The target was a winged helix DNA-binding domain-containing protein from Brevibacterium, or possibly one domain of it. Its site combined a helix-and-loop stretch near the N terminus with a helix near the C terminus and the tail that follows.

Target sequence: MTAHALEQLSPLLSNPTRLALVAGLDGCVKSDFQTIKQQLSVTDSTLSKHIAALEKEGLVDVKKGFVGKKTKTTLSLSRKGREVFEAHMQGLKEIARMSFAEEE

Starting binder, a nanobody (VHH): QGQLVESGGGLVQPGGSLRLSCADAGDDFIVILMAWYRQAPGKERELVARIDIFGEIKYADFVKGRFTISRDNAKSTLYLQMNSLKPEDTAMYYCARLFLGPGGELTDYWGQGTRVTVSA

A model of the two together, with the target as the first chain:
């Protein structure tokens, strides 16, 4: 049971900021860099680093475009990203059910 | 590594109420589970209430609707509202949290406890 739950976890989502980022995208069609930055209360460089890690592994899709003369970065959760997130959350659920309660 | 600090314990008459708090000093780990345990003199530590990362709550049978566990939106503070207190509720009350570390390791932390005494 515990070994199965641990196998469902993603190392990328064991970071609280990346988990919160992906969780926020799970409920959305897309979001943008500034909105996510405010929601997570992180710096530009910190957020860029997390997005790059997630994009490298195919968990988020990043699209760069323009609104008027200003650049805008838009993020969405990929199909792989949704599957990884759902498995990760299921693993956490199983861990929570089995953990340090005396009833087990 | 965060440090869990319980507060809100004290001396109260039977039928009274207390609200216990457990604050964390800004841990940067994923909190899977938060719980209140208690230990009366000469007894083993026992679960009082728990709430998990998904918001699912469980109470020990002896609670019988008298206690309510809750947390704030930032998940930095855990509460236990204790009503209709009885002398058998006299114990040291401990806050516990289960964390998932950045390397995927599970770690549990416990506070120092806060004393609750219910006597006439």

Every structure and every effect on binding described here came from computational prediction, and none was measured. Residues are numbered sequentially along each chain, not by an antibody scheme. A script chose the changes and applied them to the best design so far, called the template.

The first variant carried p.Gly104Val in CDR3, the third of the binder's antigen-binding loops, where glycine only grazed target Leu6 and Ser14. Following this change, the binder was predicted to bind more strongly. Valine packed against target Leu9 and Pro11, probably supplying a nonpolar surface that glycine, with no side chain, could not offer. This variant became the template.

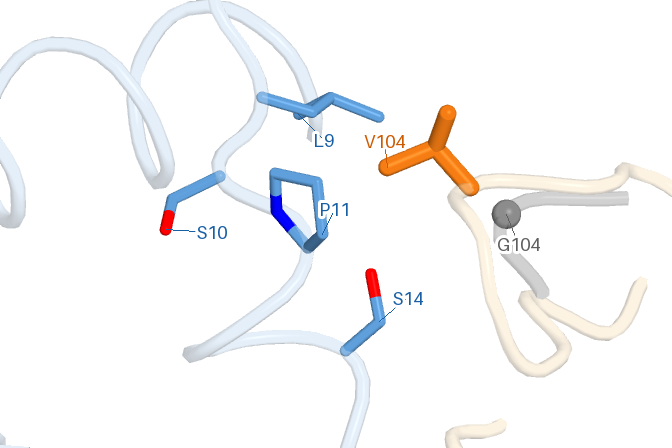
The p.Gly104Val change is shown with the old side chain in gray, the new one in orange, and target Leu9, Ser10, Pro11 and Ser14 in blue. In every panel, a dashed line is a polar contact in that particular model; the text counts only contacts that most of the models share.

In CDR2, p.Glu56Tyr replaced a glutamate that brushed target Arg97. Set against the template, its modelled binding was far inferior. No reliable placement on the target emerged, and the change was dropped. A lost attraction to the arginine may have mattered, but so light a contact hardly explained so large an effect.

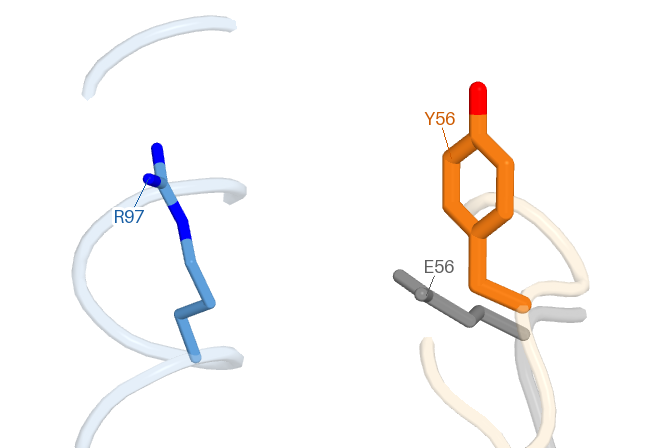
The p.Glu56Tyr change is shown with target Arg97.

The change p.Ala96Leu enlarged a CDR3 alanine that had touched target Phe100 at the start but had no steady partner in the template. The computed effect was about neutral for binding. Leucine found no steady partner either, and binder Leu106 lost its contact with target Leu6. The extra bulk apparently added nothing, and alanine stayed.

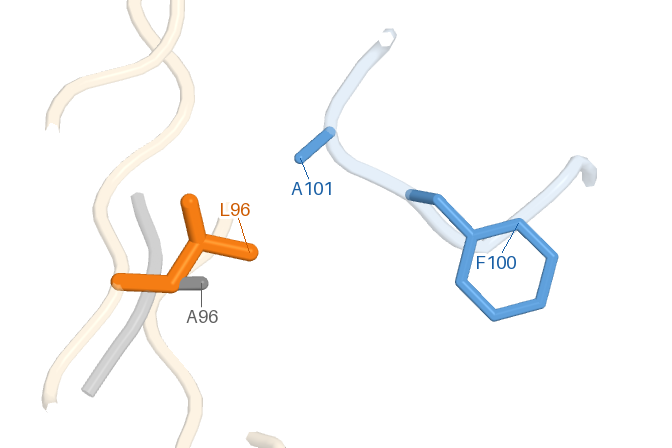
The binder's p.Ala96Leu change is shown with target Phe100 and Ala101.

Next, p.Phe29Thr was paired with p.Phe54Glu. Binder Phe29 in CDR1 skimmed target Pro16, while Phe54 in CDR2 lay against target Met89, Leu92 and Lys93. Predicted affinity fell sharply. The complex could not be modelled with confidence, and neither change was kept. A charged group would plausibly suit that largely nonpolar helix face poorly, though the two effects were not separated.

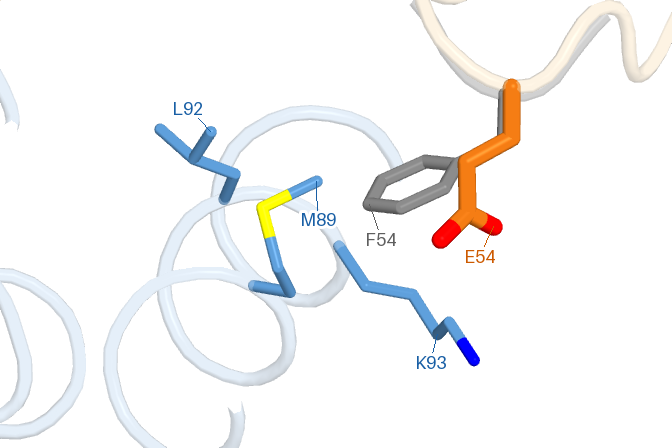
The p.Phe54Glu change, laid onto the template's pose, is shown with target Met89, Leu92 and Lys93.

Another variant combined p.Ile30Ser and p.Arg97Glu. Binder Ile30 in CDR1 rested on target Ser14, Pro16 and Leu19, whereas binder Arg97 in CDR3 had no consistent target contact. Given these changes, binding was expected to be greatly diminished. The binder's position became uncertain, and the template stood. Serine may have removed useful hydrophobic packing, or the charge reversal may have disturbed CDR3.

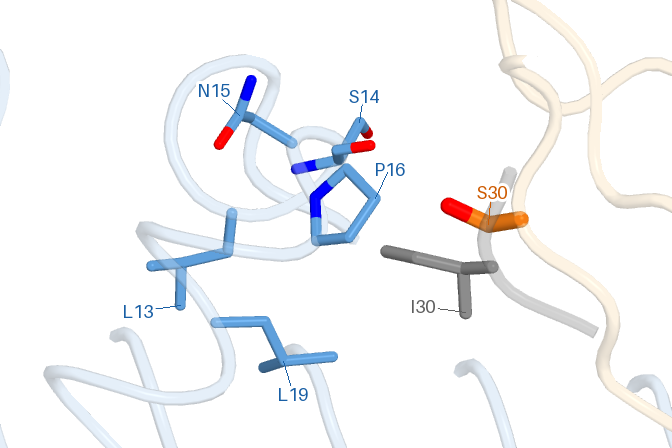
The p.Ile30Ser change, laid onto the template's pose, is shown with target Ser14, Pro16 and Leu19.

The changes p.Ile32Pro and p.Ala96Asn came together. Binder Ile32 in CDR1 packed against target Leu92, Ile95 and Ala96, while the binder's own Ala96 lacked a steady partner. This binder was predicted to bind more weakly and was set aside. Proline reached only target Ile95, and asparagine gained no lasting contact. Proline's shorter reach and restricted backbone offered a likely explanation, although asparagine could have contributed.

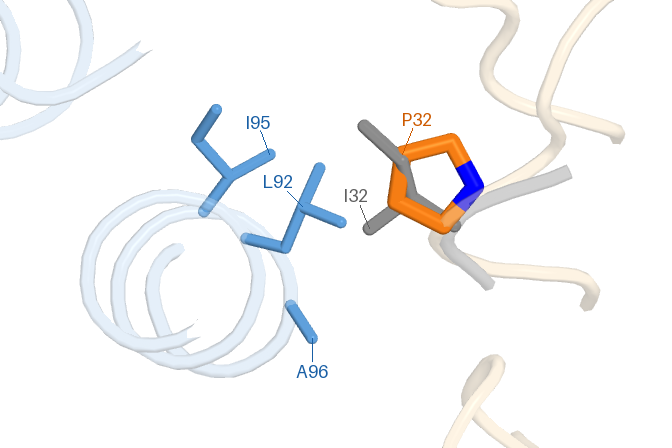
The p.Ile32Pro change is shown with target Leu92, Ile95 and Ala96.

Within CDR1, p.Asp28Asn and p.Leu33Val altered an aspartate that grazed target Pro16 and a leucine that leaned on target Phe100. Compared with the template, modelled binding was superior. Asparagine now packed against target Pro16, and valine met both target Ala96 and Phe100. Removing a charge beside proline might have helped, as might a more compact side chain near the helix end. Both changes entered the template, their separate contributions unknown.

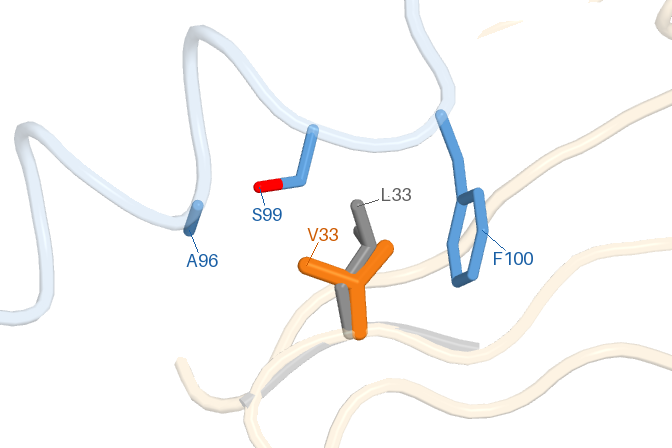
The p.Leu33Val change is shown with target Ala96, Ser99 and Phe100.

On its own, p.Ile30Val trimmed one carbon from the side chain lying on target Ser14, Pro16 and Leu19. The predicted effect was roughly neutral. Valine lost the serine contact but kept the proline and leucine, suggesting that these nonpolar partners mattered more. The template retained isoleucine.

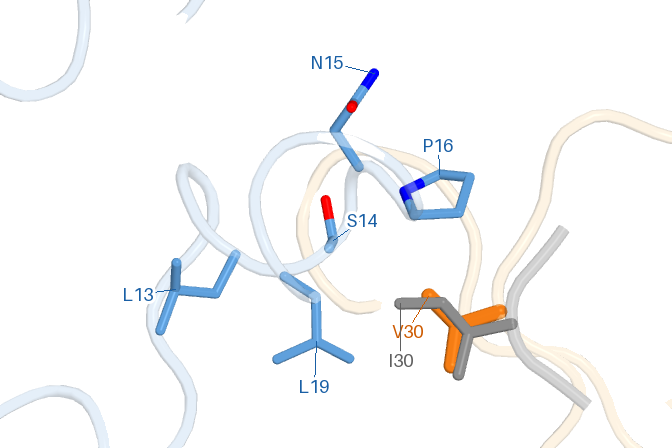
The p.Ile30Val change is shown with target Ser14, Pro16 and Leu19.

The pair p.Phe54Gln and p.Val104Met involved both parts of the site, since binder Phe54 covered target Met89, Leu92 and Lys93, and binder Val104 met target Leu9 and Pro11. Computed affinity dropped far below the template's. No dependable arrangement of the chains was found, and both changes were discarded. Glutamine's polarity or methionine's greater length could have been responsible.

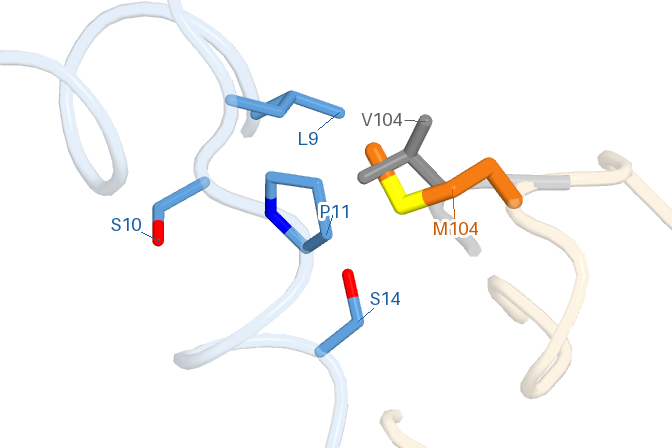
The p.Val104Met change is shown with target Leu9, Ser10, Pro11 and Ser14.

The single change p.Phe54Val replaced the aromatic ring over target Met89, Leu92 and Lys93 with a small branched group. Binding was expected to be diminished, so phenylalanine stayed. Valine held on to target Lys93 alone. Being hydrophobic was apparently not enough here, and the side chain probably also needed the size to reach the methionine and leucine.

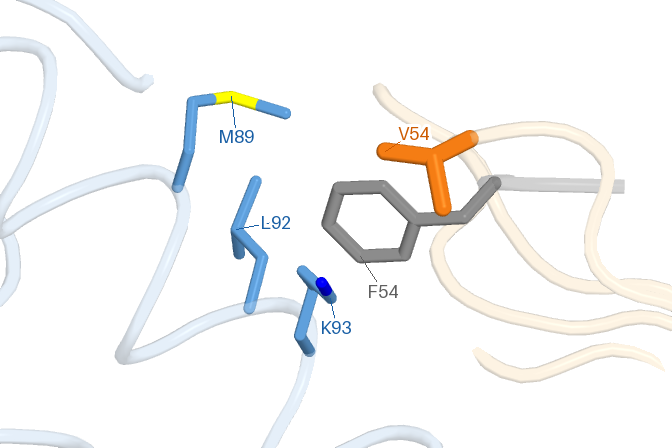
The p.Phe54Val change is shown with target Met89, Leu92 and Lys93.

Back in CDR1, p.Asn28Tyr accompanied p.Ile30Lys. Both old residues touched target Pro16, and the isoleucine also met target Ser14 and Leu19. Following these changes, the binder was predicted to bind far more weakly. It had no trustworthy pose and was not kept. Burying lysine's charge against a nonpolar patch would be costly, but the bulky tyrosine might also have interfered.

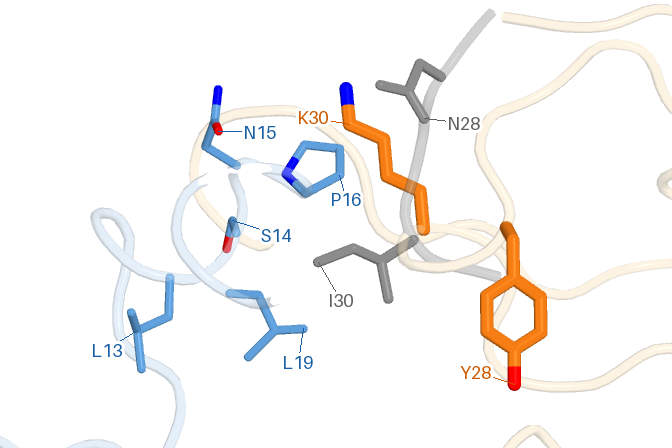
The p.Ile30Lys and p.Asn28Tyr changes are shown with target Ser14, Pro16 and Leu19.

In the variant with p.Ile30Thr and p.Phe54Glu, polar groups replaced the isoleucine on target Ser14, Pro16 and Leu19 and the phenylalanine on target Met89, Leu92 and Lys93. Its modelled binding was far inferior, and the template was unchanged. Threonine only skimmed its patch and target Leu92, and binder Leu47 lost target Ala101. Glutamate did form a salt bridge with target Lys93, but that ion pair seemingly could not repay the lost packing.

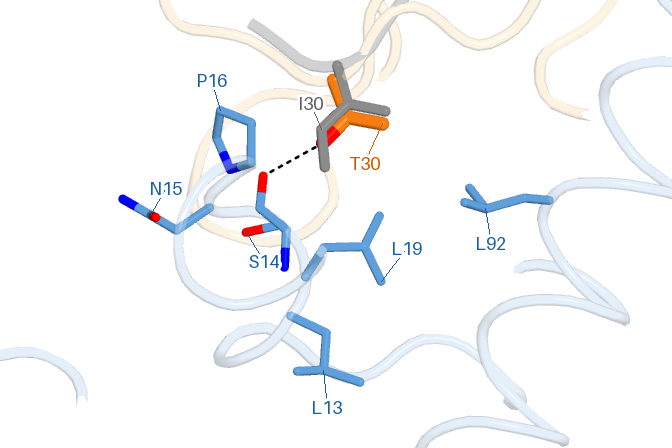
The p.Ile30Thr change is shown with target Ser14, Pro16, Leu19 and Leu92.

Tried alone, p.Ile30Gln put an amide where isoleucine had contacted target Ser14, Pro16 and Leu19. The computed effect was unfavorable, and the change was dropped. Glutamine packed only against target Pro16, while binder Ile32 lost target Ile95 and binder Leu47 lost target Ala101. A longer, polar side chain probably fitted this patch poorly and loosened other parts of the interface too.

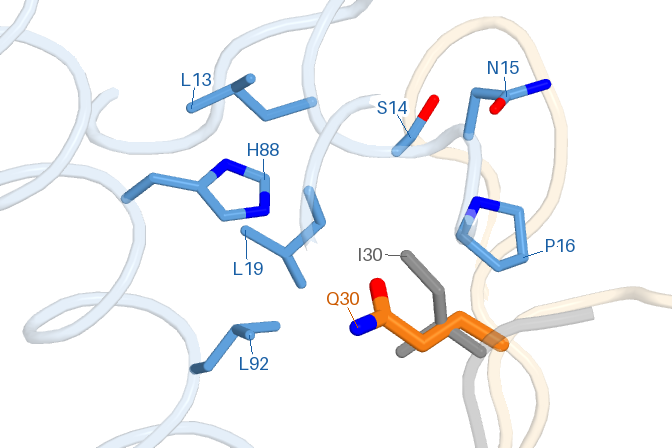
The p.Ile30Gln change is shown with target Ser14, Pro16, Leu19, His88 and Leu92.

In CDR3, p.Val104Gln and p.Asp108Val replaced the valine on target Leu9 and Pro11 and an aspartate that brushed target Phe100. Predicted affinity fell, and neither change was kept. Glutamine made only glancing contacts, while binder Val108 packed against target Phe100 and Glu103. Binder Arg50 traded a hydrogen bond to the backbone of target Ser99 for one to that of Met98, and binder Leu47 lost target Ala101 and Glu102. The gains apparently did not offset the losses.

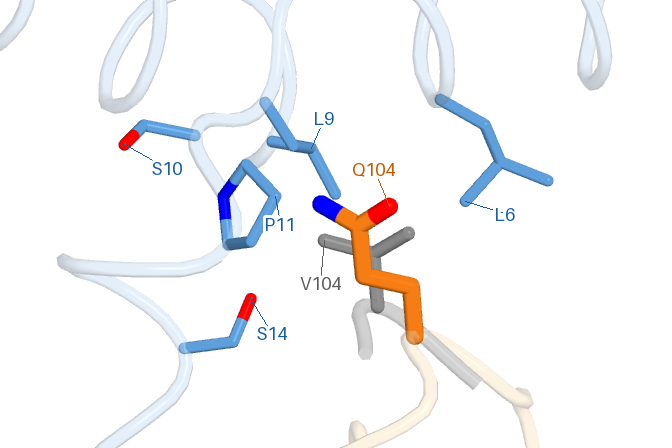
The p.Val104Gln change is shown with target Leu6, Leu9, Ser10, Pro11 and Ser14.

The change p.Val33Glu put an acid in place of the CDR1 valine that sat against target Ala96 and Phe100. Given this change, binding was expected to be much diminished. No convincing complex was obtained, and valine stayed. Glutamate would likely have had to shed water beside two nonpolar side chains that offered its charge no partner.

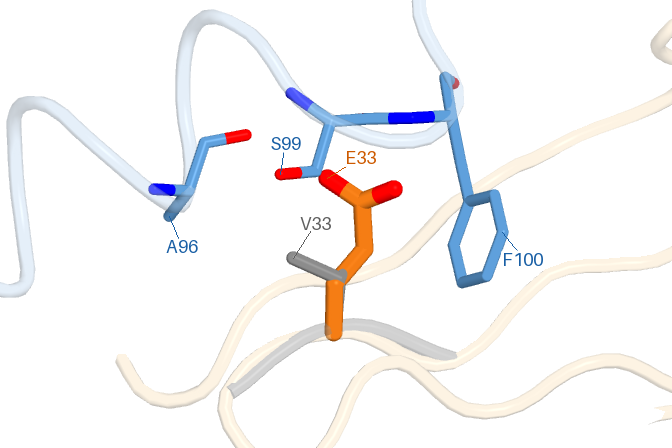
The p.Val33Glu change, laid onto the template's pose, is shown with target Ala96, Ser99 and Phe100.

Then p.Ile30Gln was combined with p.Ala96Met. Binder Ile30 lay on target Ser14, Pro16 and Leu19, and in this template binder Ala96 touched target Phe100. The variant was predicted to bind far more weakly and was set aside. Glutamine merely grazed its surroundings, methionine had no steady contact, and binder Val33, Ala35 and Tyr37 all lost target Phe100. Since glutamine alone had cost less, methionine probably added harm by crowding the space for that ring.

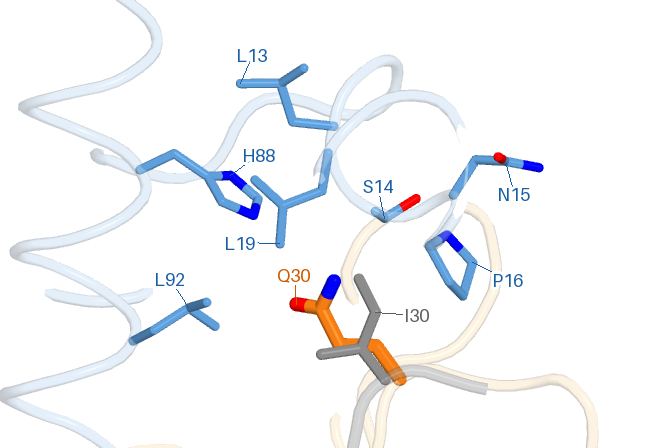
The p.Ile30Gln change in this pair is shown with target Ser14, Pro16, Leu19, His88 and Leu92.

The changes p.Phe29Leu in CDR1 and p.Gly103Asp in CDR3 replaced residues that lightly touched target Pro16 and Ser14, respectively. Set against the template, modelled binding was superior, and both were carried forward. Leucine still only brushed target Pro16 and aspartate had no steady partner, so the contacts did not explain the gain or show which change produced it.

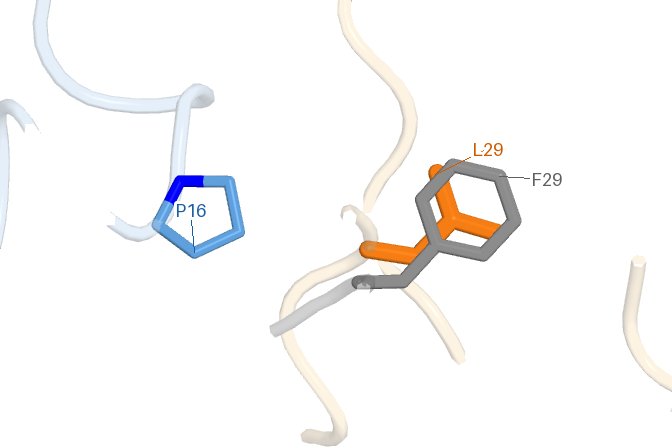
The p.Phe29Leu change is shown with target Pro16.

That variant was the best overall, with a confidently modelled interface and predicted binding far better than the starting design's. It carried p.Asp28Asn, p.Phe29Leu, p.Leu33Val, p.Gly103Asp and p.Gly104Val.

Final sequence: QGQLVESGGGLVQPGGSLRLSCADAGDNLIVIVMAWYRQAPGKERELVARIDIFGEIKYADFVKGRFTISRDNAKSTLYLQMNSLKPEDTAMYYCARLFLGPDVELTDYWGQGTRVTVSA

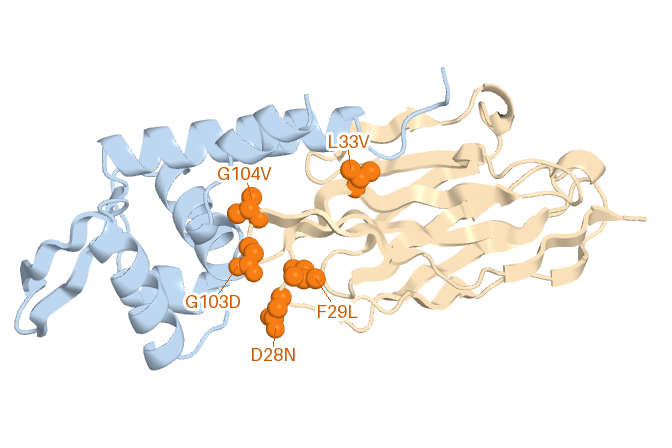
The whole final complex is shown with the target in pale blue, the binder in pale orange, and side chains that differ from the start as orange spheres.

Taken together, the predictions favored a binder that met this target with nonpolar side chains of suitable size. Near the target's N terminus, they favored isoleucine or valine at binder position 30, against target Pro16 and Leu19, and valine at binder position 104, against target Leu9 and Pro11. Along the C-terminal helix, they favored a large hydrophobic group such as binder Phe54 over target Met89, Leu92 and Lys93, with binder Ile32 covering target Leu92, Ile95 and Ala96.

Target Phe100 was surrounded by the binder's small Val33, Ala35 and Ala96 and its larger Tyr37, Leu98 and Trp110, while binder Arg50 hydrogen-bonded to the nearby target backbone. At the rim, the predictions favored binder Glu56 over tyrosine, and they supported binder Asn28, Leu29 and Asp103, like Val33, only as members of paired changes. They argued against polar or charged replacements at binder positions 30 and 33, against shrinking Phe54, and, less directly, against polar groups at positions 54 and 104, proline at 32 and methionine at 96. Variants that surrendered hydrophobic packing generally fared worse in the predictions, even when a salt bridge was gained.